Mutational analysis of a minibinder against an HTH araC/xylS-type domain-containing protein

The surface covered by the binder was a largely helical face of an HTH araC/xylS-type domain-containing protein from Niastella, with charged and polar side chains set among aliphatic and aromatic ones. All structures and binding outcomes described here were computed, and none was measured.

Target sequence: MNKDEPQPEADSANVDLIRSRLNNFMLQQQPFLKPHYKLKDLAEDLQMPLHQLSAFLNKRLGMHFTDYLNQFRIKYCEDLIKNEKPGKINMKDLVAKCGFHNRNTFTTAFKKFTGKTPSDYVRNRLYM

Starting binder, 64 residues: SEQKRKAEEIFREAKRAIKEAKSAEEMMRVIREAEKKFEKIGLKGSKLNQYLIKLYSVVRKKQQ

Initially, helix 2 of the binder lay against target D16 and R19. Helix 3 supplied the other contacts, reaching target residues from R19 to L27, along with M63, Q71, F72, K75 and the backbone of F113. Each round mutated the reference, meaning the best design so far, and was compared with it. The starting binder was the first reference.

1. Y56F, in helix 3, was predicted to be deleterious. The tyrosine had rested against target S20, N23 and L27, and the variant could not be placed on the target with confidence. Phenylalanine keeps the ring and drops the hydroxyl, which may have suited the polar surroundings in this pose, although it had no hydrogen bond to the target.

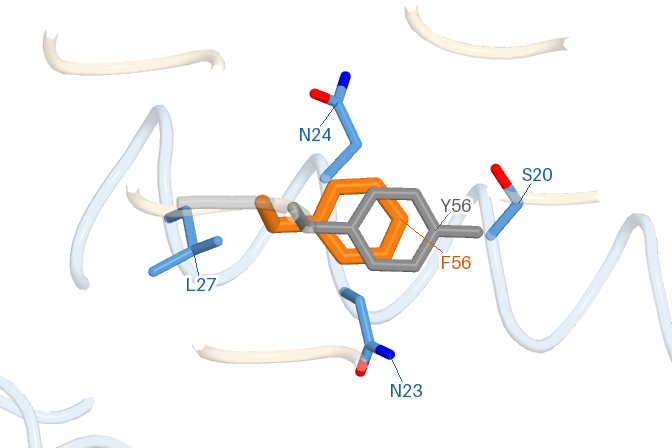
Binder Y56F beside target S20, N23, N24 and L27, with the old side chain in gray, the new one in orange and target residues in blue. Here and below, any dashes link polar atoms that lie close in one sampled model; the text counts only contacts that most of the models share.

2. With R32A/E35Q/Y56R, predicted affinity decreased sharply, and no reliable complex emerged. In helix 2, R32 had lain against target D16 and E35 had formed a salt bridge with target R19. The mutations removed both charges and put a cation in place of the ring beside target L27. Any of these could have been costly, and their effects could not be separated.

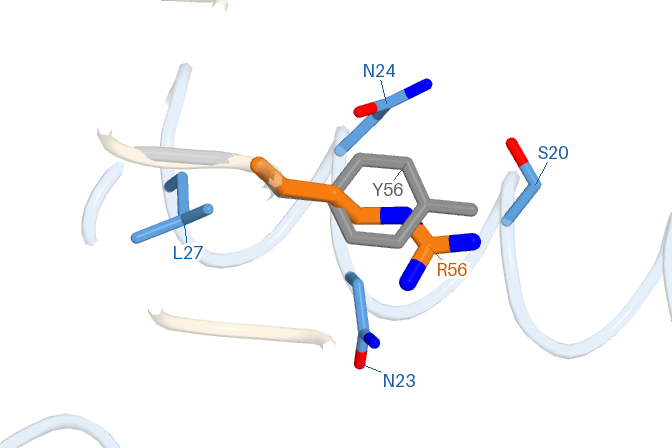
Binder Y56R, laid onto the reference pose, with target S20, N23, N24 and L27.

3. I53M, in helix 3, was predicted to be strongly deleterious. The isoleucine had been nestled against target Q71, F72 and K75, whereas the methionine variant had no dependable binding geometry. Methionine is also nonpolar but is longer and more flexible, so the site probably depended on shape as well as hydrophobicity.

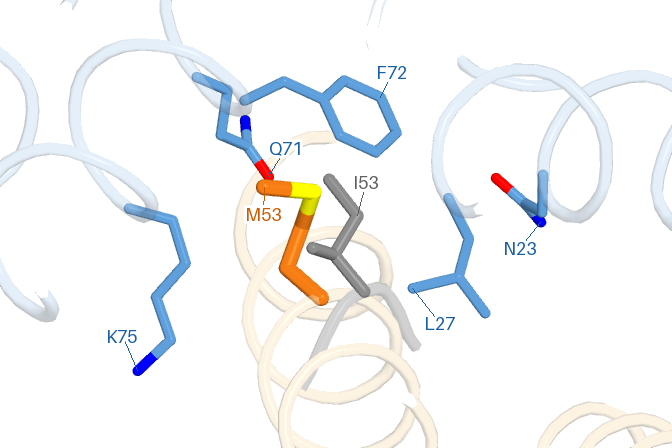
Binder I53M with target N23, L27, Q71, F72 and K75.

4. I53A likewise caused a large decrease in predicted affinity and left the pose uncertain. A lone methyl group would fill little of the space against target Q71, F72 and K75. Together with the methionine result, this suggested a need for the compact, branched bulk of isoleucine.

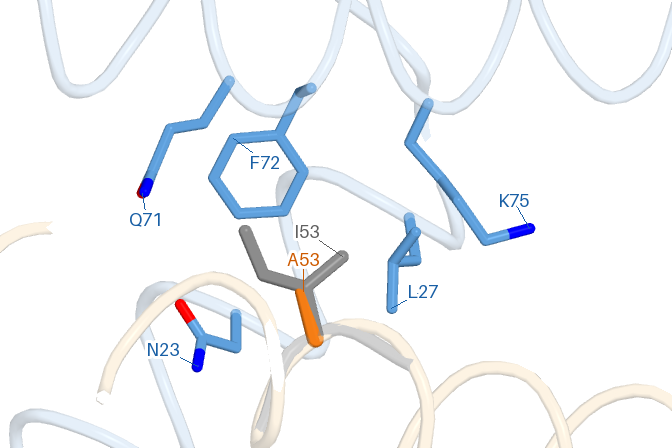
Binder I53A, laid onto the reference pose, with target N23, L27, Q71, F72 and K75.

5. E35D, in helix 2, increased predicted affinity greatly and became the reference. The glutamate had paired with target R19 but also sat near the like charge of D16. The shorter aspartate kept the R19 salt bridge, escaped D16, and added a salt bridge to target R60 and a hydrogen bond to N23. The pose shifted, bringing binder M28 onto target N24 and L27, and binder I31 onto N23. Binder N49 lost target M63, and binder Q50 lost the F113 backbone. The gain probably reflected both a better-placed charge and the reseating of helix 2.

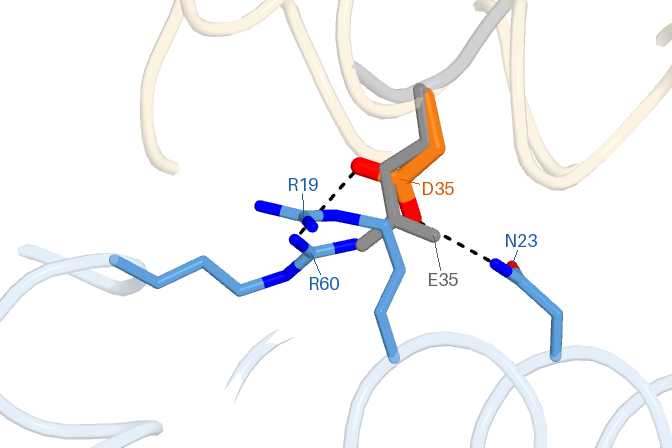
Binder E35D, with the earlier binder laid onto the variant's pose, beside target R19, N23 and R60.

6. K36R/S46N/Y56R was predicted to be highly deleterious, and its complex could not be modelled reliably. In the reference, K36 of helix 2 formed a salt bridge with target D16, and S46 of helix 3 hydrogen-bonded to target Q71. Binder Y56 now hydrogen-bonded to target N23 and lay against M26, L27 and F72. Arginine seemed a poor match for those nonpolar residues, but as in round 2 it was not tested alone.

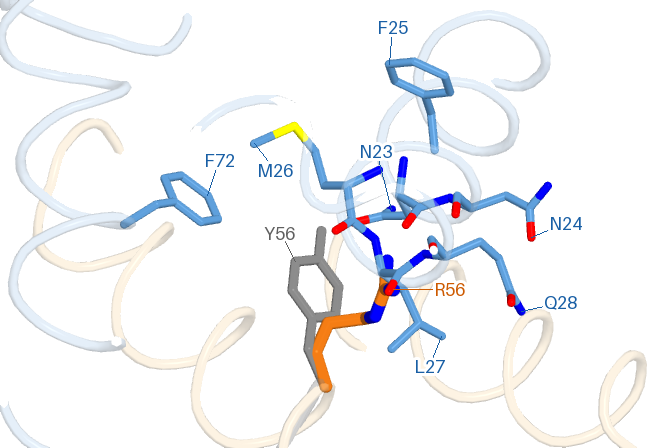
Binder Y56R, laid onto the reference pose, with target N23, M26, L27, F72 and their neighbors.

7. Predicted affinity decreased with E39Y, in helix 2. The glutamate had formed salt bridges with target R19 and R60, while the tyrosine found no lasting partner. The pose moved, giving up the contacts that binder M28 and I31 had gained in round 5 and restoring those that N49 and Q50 had lost. A negative charge here apparently helped to hold helix 2 against the arginines.

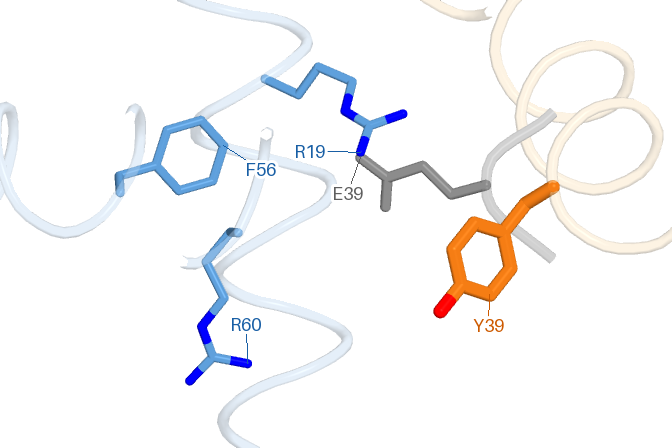
Binder E39Y with target R19, F56 and R60.

8. K36E, in helix 2, was predicted to be neutral, and the reference was unchanged. The salt bridge from the lysine to target D16 gave way to a close approach of like charges, while packing against target R19 persisted. Tolerance of a charge reversal implied that the D16 pairing contributed little.

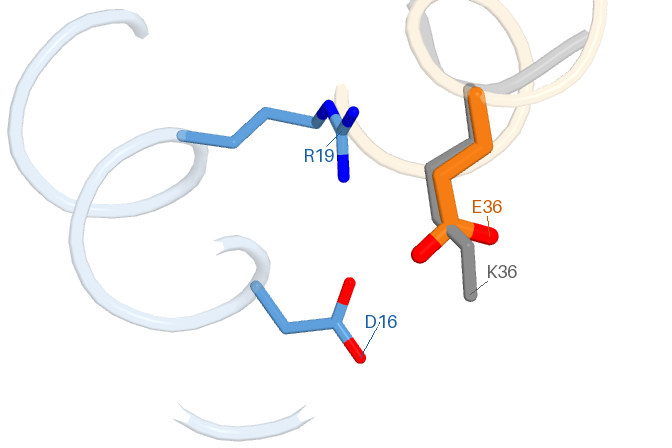
Binder K36E with target D16 and R19.

9. L48K, near the start of helix 3, produced a steep decrease in predicted affinity. The leucine had leaned on target R60, and no trustworthy pose was found for the variant. Lysine would bring a positive charge next to that arginine and remove a branched nonpolar surface, either of which could have been responsible.

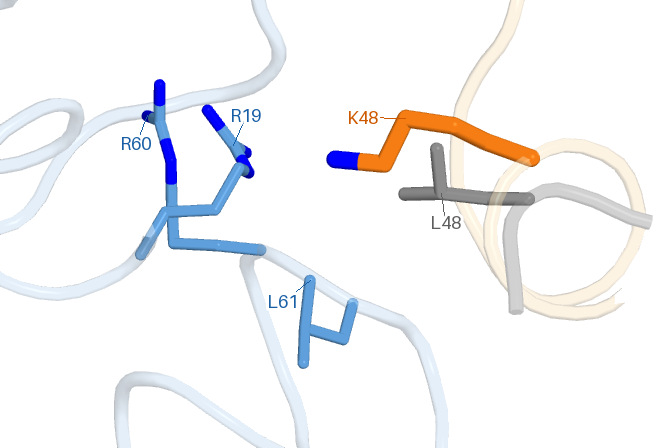
Binder L48K with target R19, R60 and L61.

10. Y56F, now made in the E35D background, was predicted to be beneficial and was carried forward. The ring stayed against target N23, L27 and F72, although the hydrogen bond to N23 and the contact with M26 disappeared. Binder N49 gained packing on target Q71, while binder I31 and K36 lost packing on N23 and D16, respectively. These contacts did not fully explain the gain. The contrast with round 1 suggested that the shifted pose had put the ring in a more nonpolar setting, where the hydroxyl was dispensable.

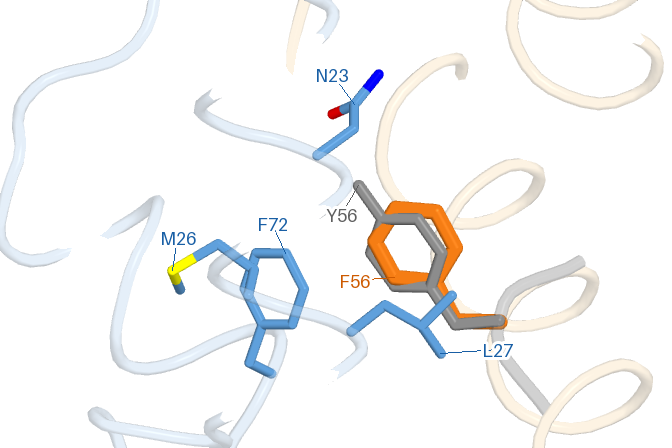
Binder Y56F with target N23, M26, L27 and F72.

11. N49Y, in helix 3, decreased predicted affinity. The asparagine had touched target Y68 and hydrogen-bonded to Q71. The tyrosine kept Y68, reached L61 and F72 and hydrogen-bonded to target R60, but lost Q71. The new contacts evidently did not compensate, perhaps because the large, rigid ring fitted the site poorly.

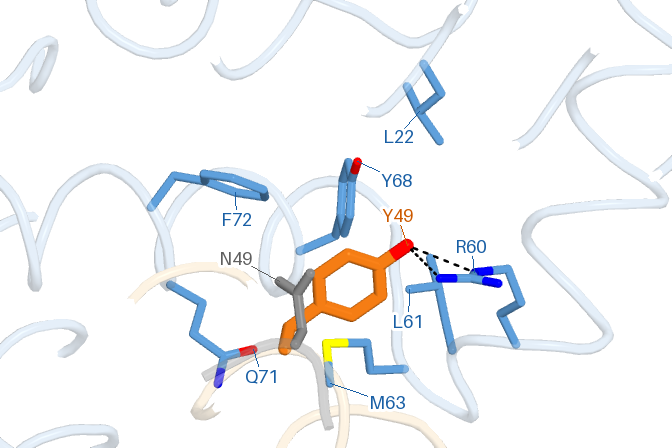
Binder N49Y among target R60, L61, M63, Y68, Q71 and F72.

12. R60Y, late in helix 3 of the binder, was predicted to be strongly deleterious. The arginine had lain along target L27 and Q30 and donated a hydrogen bond to the L27 backbone. The tyrosine only grazed these residues, and the salt bridge from binder E39 to target R60 was also lost. In this background, the ring seemed unable to replace the contacts of the flexible arginine.

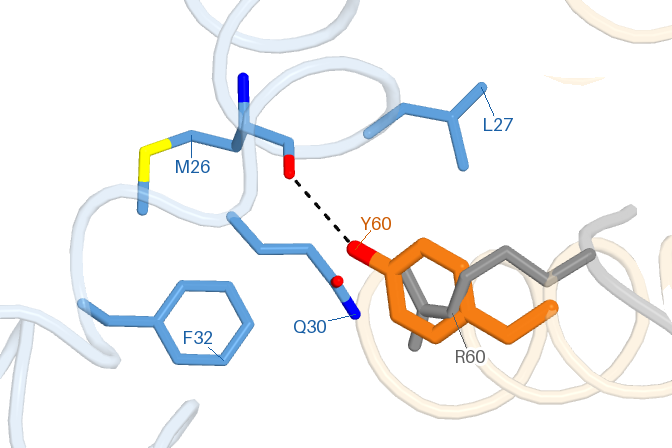
Binder R60Y with target M26, L27, Q30 and F32.

13. E39D, in helix 2, left predicted affinity essentially unchanged and was not retained. The shorter acid kept the salt bridge to target R60 but no longer reached R19, and binder K36 lost its pairing with target D16. Set against E39Y, this suggested that the negative charge mattered more than side-chain length.

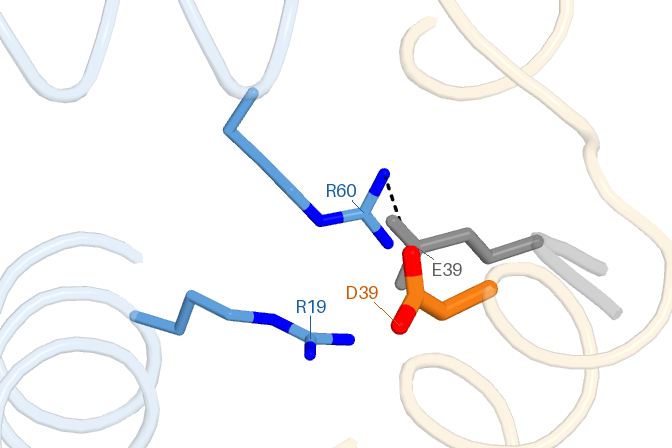
Binder E39D with target R19 and R60.

14. Binder R60F was predicted to be deleterious. The phenylalanine lay against target Q30 but lost the packing and backbone hydrogen bond that arginine had made with L27. The salt bridge from binder K36 to target D16 also disappeared. As in round 12, weakened contact with L27 was a plausible cause, though the contacts did not clearly explain why this ring cost less than tyrosine.

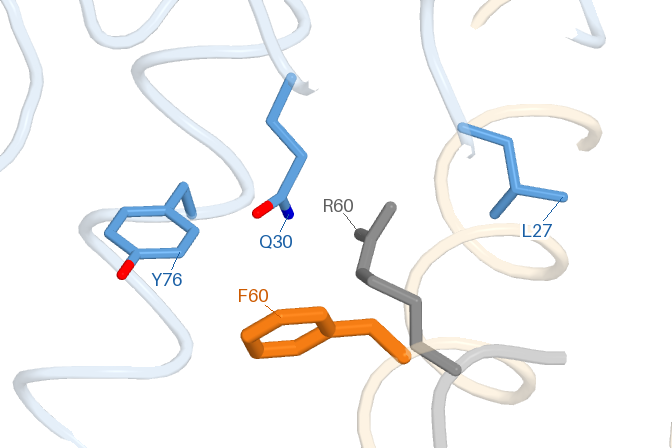
Binder R60F with target L27, Q30 and Y76.

15. R32N/N49L/R60Y increased predicted affinity and became the reference. In helix 2, R32 had only brushed target S20, whereas N32 packed against it and hydrogen-bonded to N23 and N24. In helix 3, L49 gave up the hydrogen bond to target Q71 but settled against M63, Y68, Q71 and F72, a setting suited to a moderately sized nonpolar residue. Y60 now hydrogen-bonded to the target M26 backbone and lay against L27, Q30 and F32. Binder M28 gained target Q28, binder I31 gained N23 and L27, and binder S46 lost its backbone hydrogen bond to Q71. No single mutation could be credited, but since R60Y alone had been predicted to be strongly deleterious, its fit apparently depended on one or both of its companions.

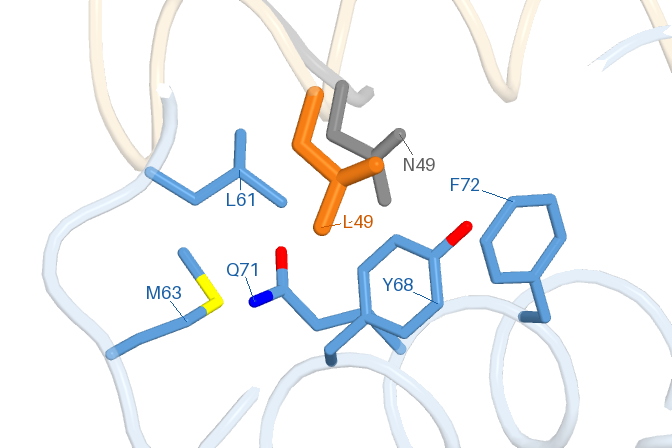
Binder N49L with target L61, M63, Y68, Q71 and F72.

16. N32H, in helix 2, was predicted to be deleterious. The histidine lay against target D16, R19 and S20, without the hydrogen bonds that asparagine had made to N23 and N24. Binder I31 lost its packing on target N23 and L27, and binder K61 lost a salt bridge to target D79, although Y60 gained a hydrogen bond to the L27 backbone. The small amide probably matched the target's asparagines better and let helix 2 sit closer.

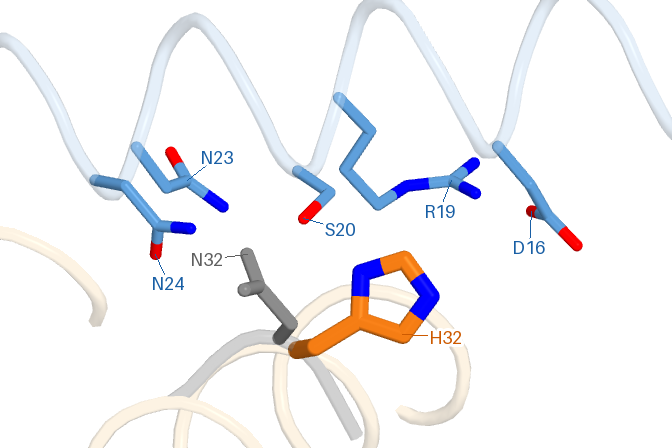
Binder N32H with target D16, R19, S20, N23 and N24.

17. S46D, at the start of helix 3, was predicted to be neutral and was not kept. The serine had made only glancing contact with target M63 and Q71. The aspartate hydrogen-bonded to Q71, but the salt bridge from binder E39 to target R60 was lost, and the two changes may have offset each other.

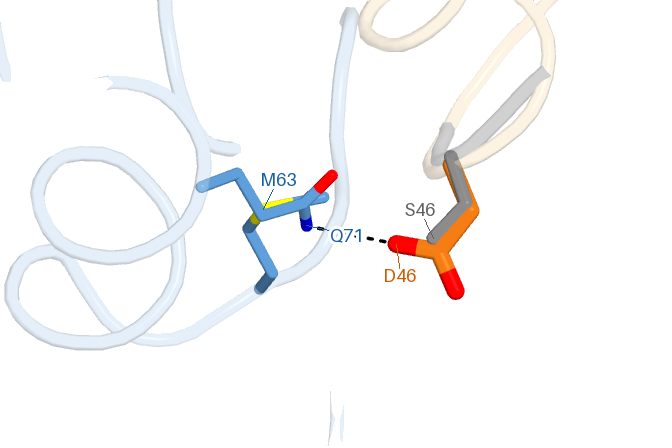
Binder S46D with target M63 and Q71.

The best design was the reference from round 15, carrying R32N/E35D/N49L/Y56F/R60Y. Its interface was modelled with confidence, and its predicted affinity was far higher than that of the starting binder.

Final binder sequence: SEQKRKAEEIFREAKRAIKEAKSAEEMMRVINEADKKFEKIGLKGSKLLQYLIKLFSVVYKKQQ

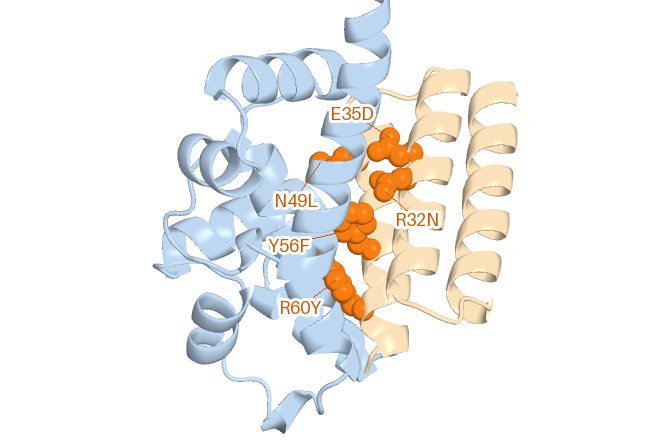
The final complex, with the target in pale blue, the binder in pale orange and the side chains that differ from the start as orange spheres.

On helix 2, the predictions favored acidic residues facing target R19 and R60: a short aspartate at binder position 35, and either acid, rather than tyrosine, at 39. They preferred asparagine to histidine at 32, where it could hydrogen-bond to target N23 and N24, with binder M28 and I31 packed alongside. Charge reversal at 36 and an acid at 46 made little difference.

On helix 3, the predictions favored closely fitted nonpolar residues: leucine at 48 against target R60, isoleucine at 53 against Q71, F72 and K75, and phenylalanine at 56 against L27 and F72, the last only once D35 was present. Leucine at 49 and tyrosine at 60 were favored as a set with N32, and without that set arginine was preferred at 60. The predictions argued against lysine at 48, tyrosine at 49, methionine or alanine at 53 and a lone aromatic substitution at 60, and, less certainly because it was never tested alone, against arginine at 56.